The target was the threonyl-tRNA synthetase editing domain-containing protein.

Target sequence: MKLLFIHSEWMKYEVRKKTKIAQRLEEKDKKKKFGQVLVVKICAESKDENKDDILEKTARNIKDIAKKVGESNIVLFPFAHLSDDLSNPVFALELIKNLKKCLEKSGYIVDTVPFGWVKKWSLETKGHPLAVLSRRL

Starting minibinder: SEDKKLSSKELDKVFRSFLALLRLRNKGNKAAEKKLRAKYEKAKKEYLAGKISLEEFLKILIFAAKISFGAKVFEDINIDTLYRFAQ

In silico complex, binder last:
């Protein structure tokens, strides 16, 4: 599991093209803009499929960073470019859905960037010493 | 969509990914995993021997997982889902 955390002044995305693994989207989810947010770029790796605690450990790491930077708004961003050894995409999508539910139960406001779509995206970092962090699990 | 013959290693990878999905939905059910693995190994032998097709093999896995993990775990798991694990 590889995570890249970007504490951002804003983030936006717009879907451009489906891939074979695209999740179904409503029109409202094809384009979004977020204000101040912790962007969590997530890459599930093949080795994560053998880890019984990967969901809880990932959620714990996300909450730890969100607390450190004082951010209640989280966007989960599937980002396969962080690894050469990807998990099965069905597992990755299910993991992200469960992470959203877990983080919401902990009191965070959580959204997800569409899985399996080619996207335009941009953000502006907050530029403080903890604004860009990574975790490897 | 031509069915390629999967190797023992490729089938084990499919099964690993399928178990990983089921663990996300039903954490801590080691007894269910053991039962499903036994059914998997039997179906794998039949597939590798050419006695069943890939589609028949995947249908056996769905049924075995339903018996082992319960019907609730299966609301979104179907034959198309398992084909994606096999690709």

All structures and binding effects here were computed rather than measured, and could be mistaken.

## Candidate 1

In a word, the prediction for the binder changes K4→R and L21→I was "better". On helix 1, leucine had rested against target V90 and E94, whereas isoleucine met V90 and F91, a more hydrophobic pairing that may have suited it. Binder L24 also reached target L55. Loop position 4 made no lasting contact either way, though its effect was not isolated. This candidate became the template, the best design so far and the basis for further changes.

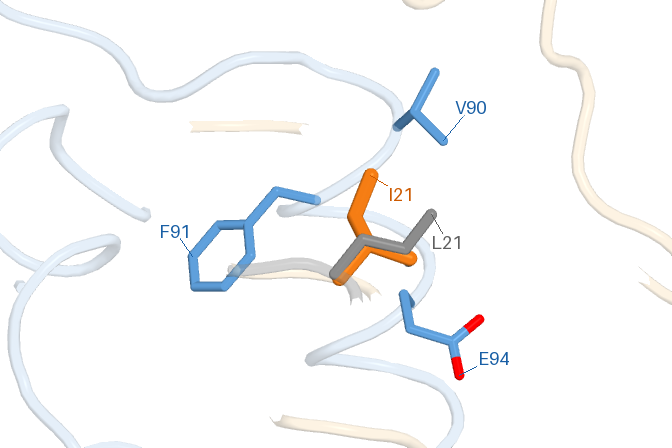
L21→I beside target V90, F91 and E94, with the old side chain gray, the new one orange and target residues blue. Only one of the repeated predictions is pictured each time, with dashes for its possible hydrogen bonds; the text follows the consensus of the predictions, so the two can differ.

## Candidate 2

Basically, L19→N and R84→A pushed predicted binding downward. Neither position, on helices 1 and 4 respectively, engaged the target before or after. The cost may have been indirect: binder L82 lost a backbone hydrogen bond to target N88, and binder D76 approached the similarly negative target E94. The template stood.

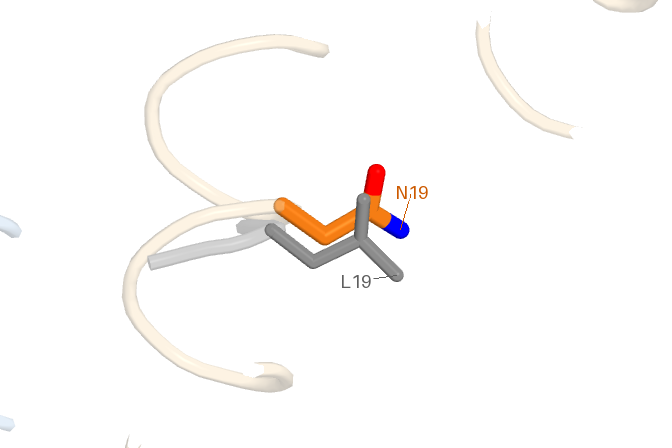
L19→N, with no target residue near enough to draw.

## Candidate 3

For F85→I, the binding prediction was an improvement over the template. On helix 4, phenylalanine had leaned on target P89. Isoleucine instead lay against target N88 and V90 and made a backbone hydrogen bond to N88, while binder L82 lost its own. The smaller, branched side chain probably fitted this spot more closely, and it was carried forward.

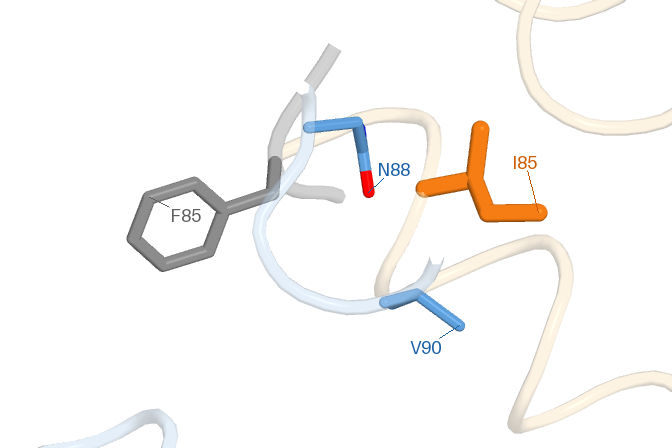
F85→I near target N88 and V90, with the old binder overlaid on the new pose.

## Candidate 4

Summed up in a word, S17→A with A20→G was "better" in the prediction. Both shrank helix 1 side chains. Position 17 gave up a hydrogen bond to target E49 but still touched N88, and position 20 went from resting on target E49 and F91 to grazing them. Binder R16 gained close contact with target E49 and N50, so less bulk may have let the helix settle in. Both changes entered the template.

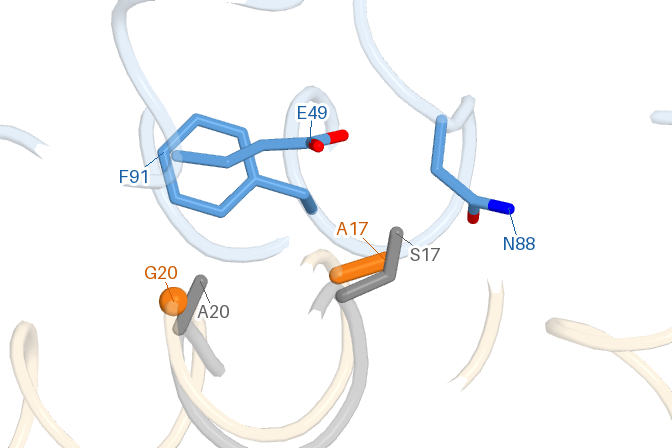
S17→A and A20→G with target E49, N88 and F91.

## Candidate 5

Essentially, R25→I and K30→R moved predicted binding nowhere. Position 25, on helix 1, lost its salt bridge to target E94, and position 30, on helix 2, lost one to target D52. Such bridges may be worth little when water competes for the charges. Neither change was kept.

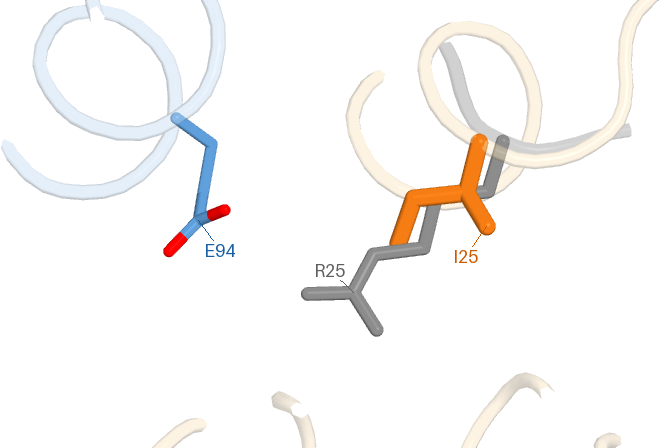
R25→I beside target E94.

## Candidate 6

The computed call on L24→F and R84→M was no real change from the template. Leucine on helix 1 already touched target F91, E94 and L95, and phenylalanine added L55 and N98. Methionine on helix 4 pressed against target V90, which arginine had only skimmed. The extra contact brought no evident benefit, so the template stayed.

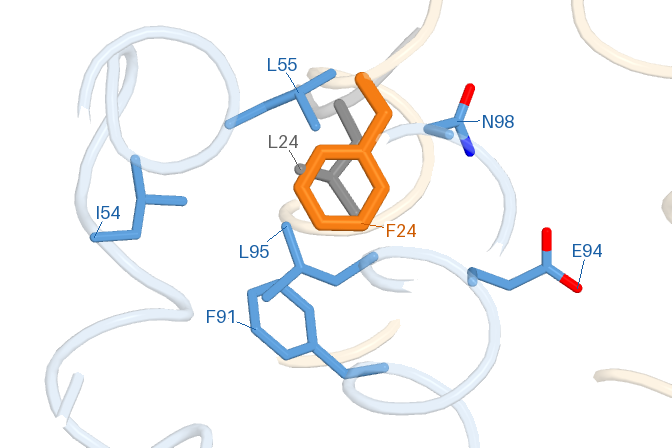
L24→F among target I54, L55, F91, E94, L95 and N98.

## Candidate 7

One word for the predicted effect of K27→G and F63→E would be "neutral". Glycine removed the binder loop's salt bridge to target E56, while position 63, on helix 3, stayed clear of the target. This bridge also appeared dispensable, but neither change was adopted.

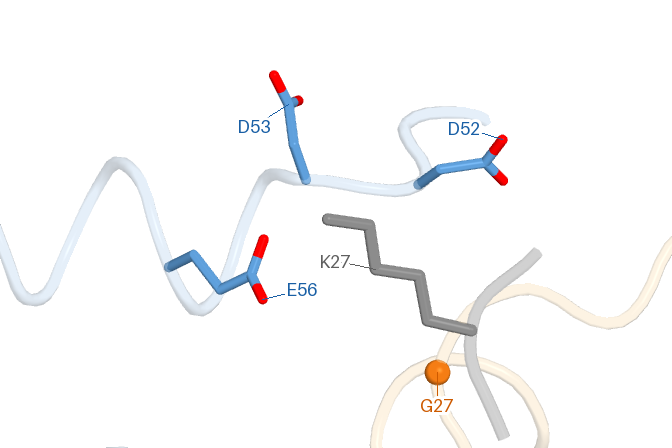
K27→G near target D52, D53 and E56.

## Candidate 8

Put simply, A17→Q drove predicted binding sharply downward. Alanine on helix 1 had sat against target N88, and with glutamine no reliable bound arrangement emerged. Since serine and alanine had both been accommodated, the longer side chain probably lacked room. Alanine was retained.

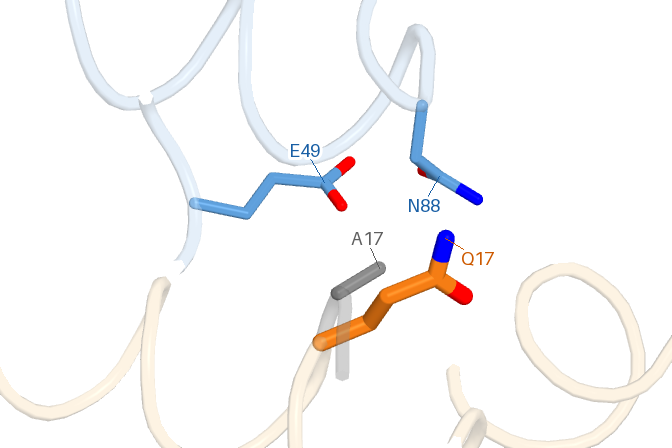
A17→Q beside target E49 and N88.

## Candidate 9

For N78→S, predicted binding was about level with the template. Neither small polar residue at this binder loop position held on to the target, which plausibly explained the indifference. Asparagine stayed.

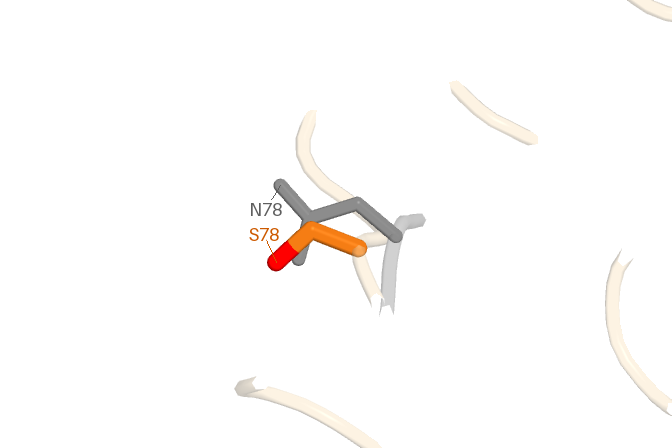
N78→S, with no target residue within drawing range.

## Candidate 10

In brief, the prediction for R16→K and R23→E was "much worse". On helix 1, lysine hydrogen-bonded to target S46 and still touched E49, but lost arginine's salt bridge to E49 and its contact with N50. Position 23 had hydrogen-bonded to the target's E49 backbone and formed a salt bridge with D52; glutamate instead set one negative charge beside another. Repulsion was a likely contributor, although the changes were not separated. Both were dropped.

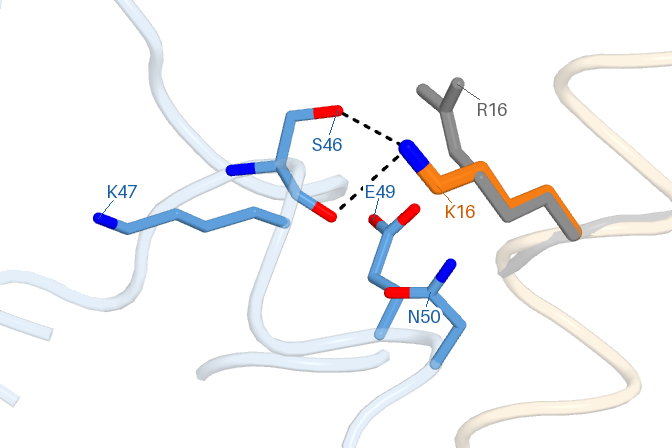
R16→K with target S46, K47, E49 and N50.

## Candidate 11

Basically, G20→K and R25→F sent predicted binding steeply downward. These helix 1 positions had faced target E49 and F91 (glycine) and E94 (arginine), and now the complex could not be modelled with confidence. Because losing the R25 salt bridge had been tolerated in candidate 5, lysine crowding the space at position 20 was the likelier cause, though phenylalanine could not be cleared. The template was unchanged.

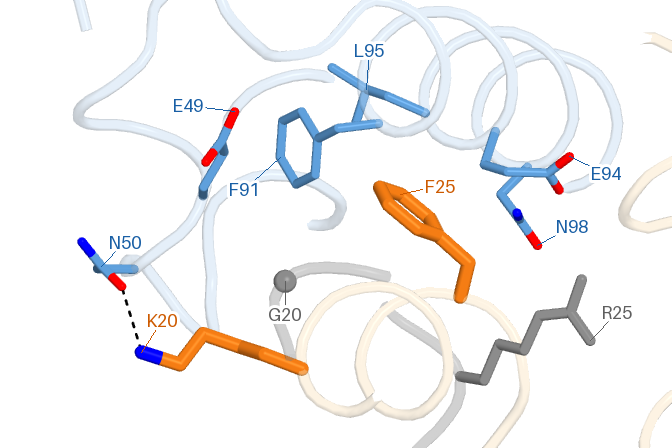
G20→K and R25→F near target E49, N50, F91, E94, L95 and N98.

## Candidate 12

The call on R16→H and E33→K was weaker predicted binding than the template's. Histidine, shorter and mostly uncharged, only brushed target E49 and N50 from helix 1 and formed no salt bridge. On helix 2, lysine turned a like-charge encounter with target D52 into a salt bridge. That apparently failed to compensate for losing R16, and neither change was kept.

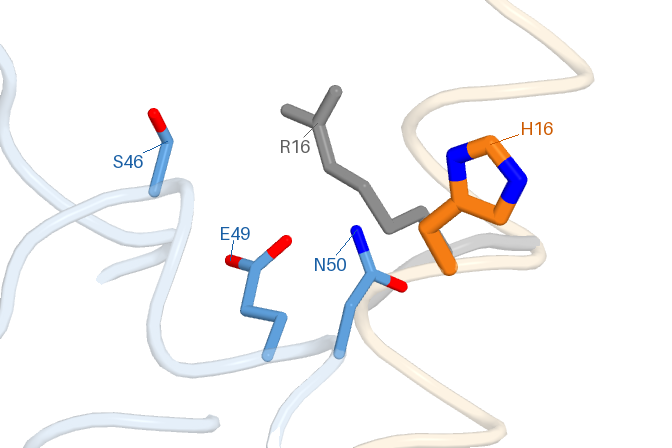
R16→H beside target S46, E49 and N50.

## Candidate 13

Summed up briefly, E33→Y with I85→D was predicted to be "far worse". Tyrosine on helix 2 removed the like charge near target D52 but made no lasting contact. Aspartate on helix 4 hydrogen-bonded to target N88 and touched P89, abandoning isoleucine's hold on V90, and binder K27 lost target E56. A charge probably suited the hydrophobic spot by V90 poorly. The pair was discarded.

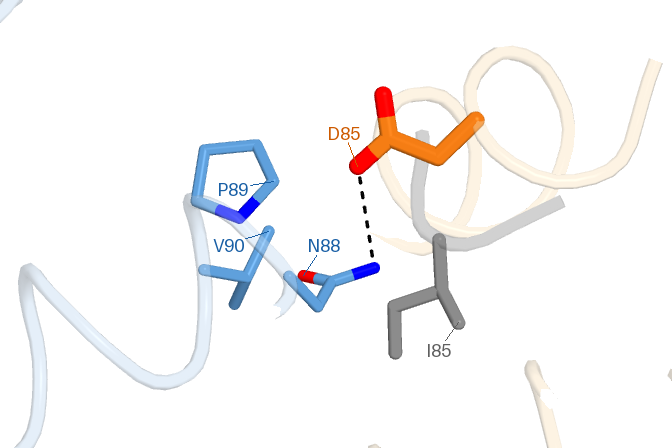
I85→D near target N88, P89 and V90, with the old binder overlaid on the new pose.

## Candidate 14

Essentially, A65→G and R84→A pushed predicted binding upward. Position 65, on helix 3, remained out of contact, and position 84, on helix 4, skimmed target V90 as before. Binder R23 drew closer to target D52, but the contacts did not really explain the gain. R84→A had also appeared in candidate 2, with a different partner and template, so it could not be credited alone. Both changes were carried forward.

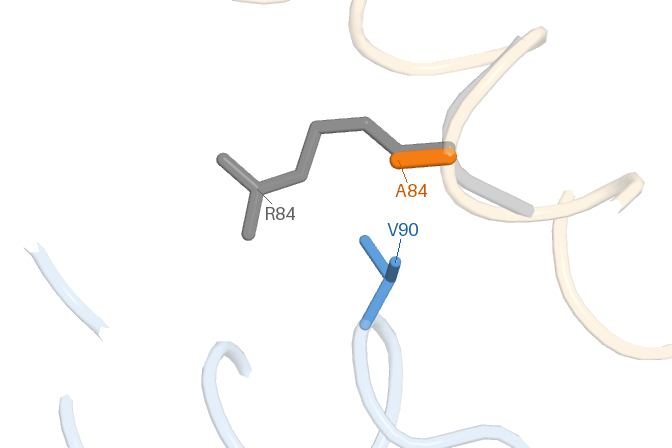
R84→A beside target V90.

## Candidate 15

For K27→S and K30→R, the computed verdict was a tie with the template. The loop lysine had touched target D52 and D53 and bridged to E56, whereas serine only grazed D52. Arginine on helix 2 again lost the salt bridge to D52. Binder G28 gained a backbone hydrogen bond to that target residue, perhaps offsetting the losses. Both lysines stayed.

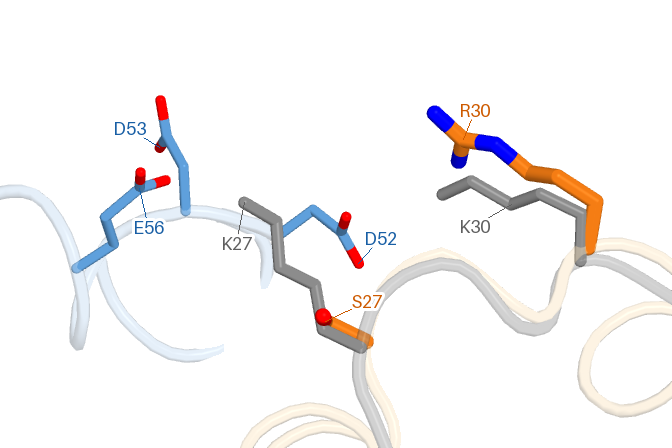
K27→S and K30→R near target D52, D53 and E56.

## Candidate 16

In short, the prediction for A84→I and I85→V was "much worse". On helix 4, the new isoleucine pressed against target V90, and valine kept the backbone hydrogen bond to N88 while touching N88 and V90. Elsewhere, binder R23 and K27 lost close contact with target D52. The binder may have shifted, but the local contacts did not explain so large a drop. Neither change was adopted.

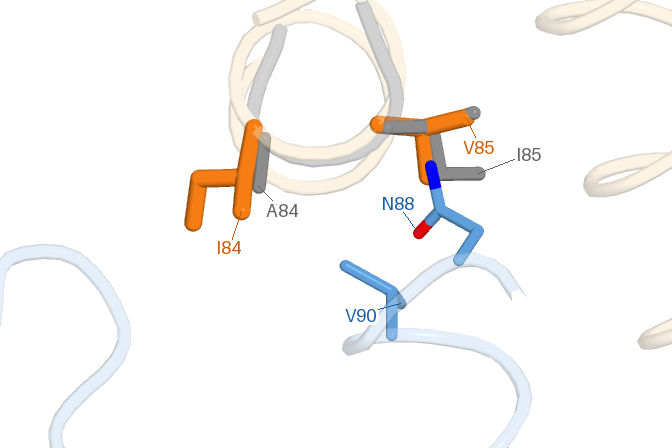
A84→I and I85→V with target N88 and V90.

## What the predictions favor

Candidate 14 was the best overall, with a confidently modelled interface and far better predicted binding than the start. It carried K4→R, S17→A, A20→G, L21→I, A65→G, R84→A and F85→I.

Final sequence: SEDRKLSSKELDKVFRAFLGILRLRNKGNKAAEKKLRAKYEKAKKEYLAGKISLEEFLKILIFAGKISFGAKVFEDINIDTLYAIAQ

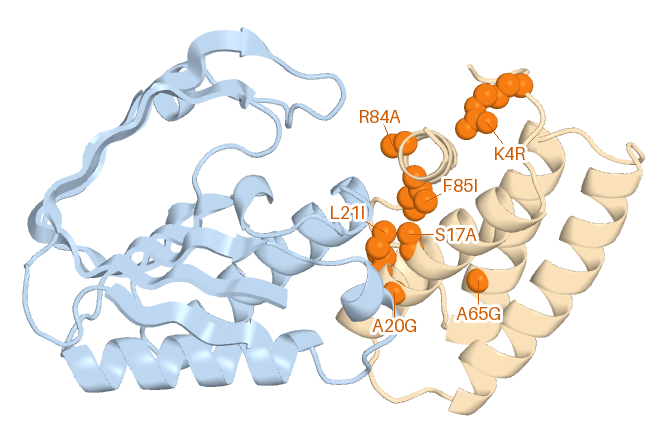
The final complex, with the target pale blue, the binder pale orange and side chains that differ from the start as orange spheres.

The predictions favored a close fit along binder helix 1: small residues at 17 and 20, with hydrophobic I21 and L24 covering target V90, F91 and L95. On helix 4 they favored isoleucine at 85, beside target N88 and V90, the clearest gain from a single change.

They also favored arginines at binder 16 and 23, facing the target's acidic E49 and D52, although these were only ever replaced in paired changes. The salt bridges from binder R25, K27 and K30 seemed more expendable, and enlarging L24 offered no evident advantage.

The things to avoid, by these predictions, were long side chains at binder 17 and probably 20, negative charge at 23 or 85, giving up R16, and pairing isoleucine at 84 with valine at 85.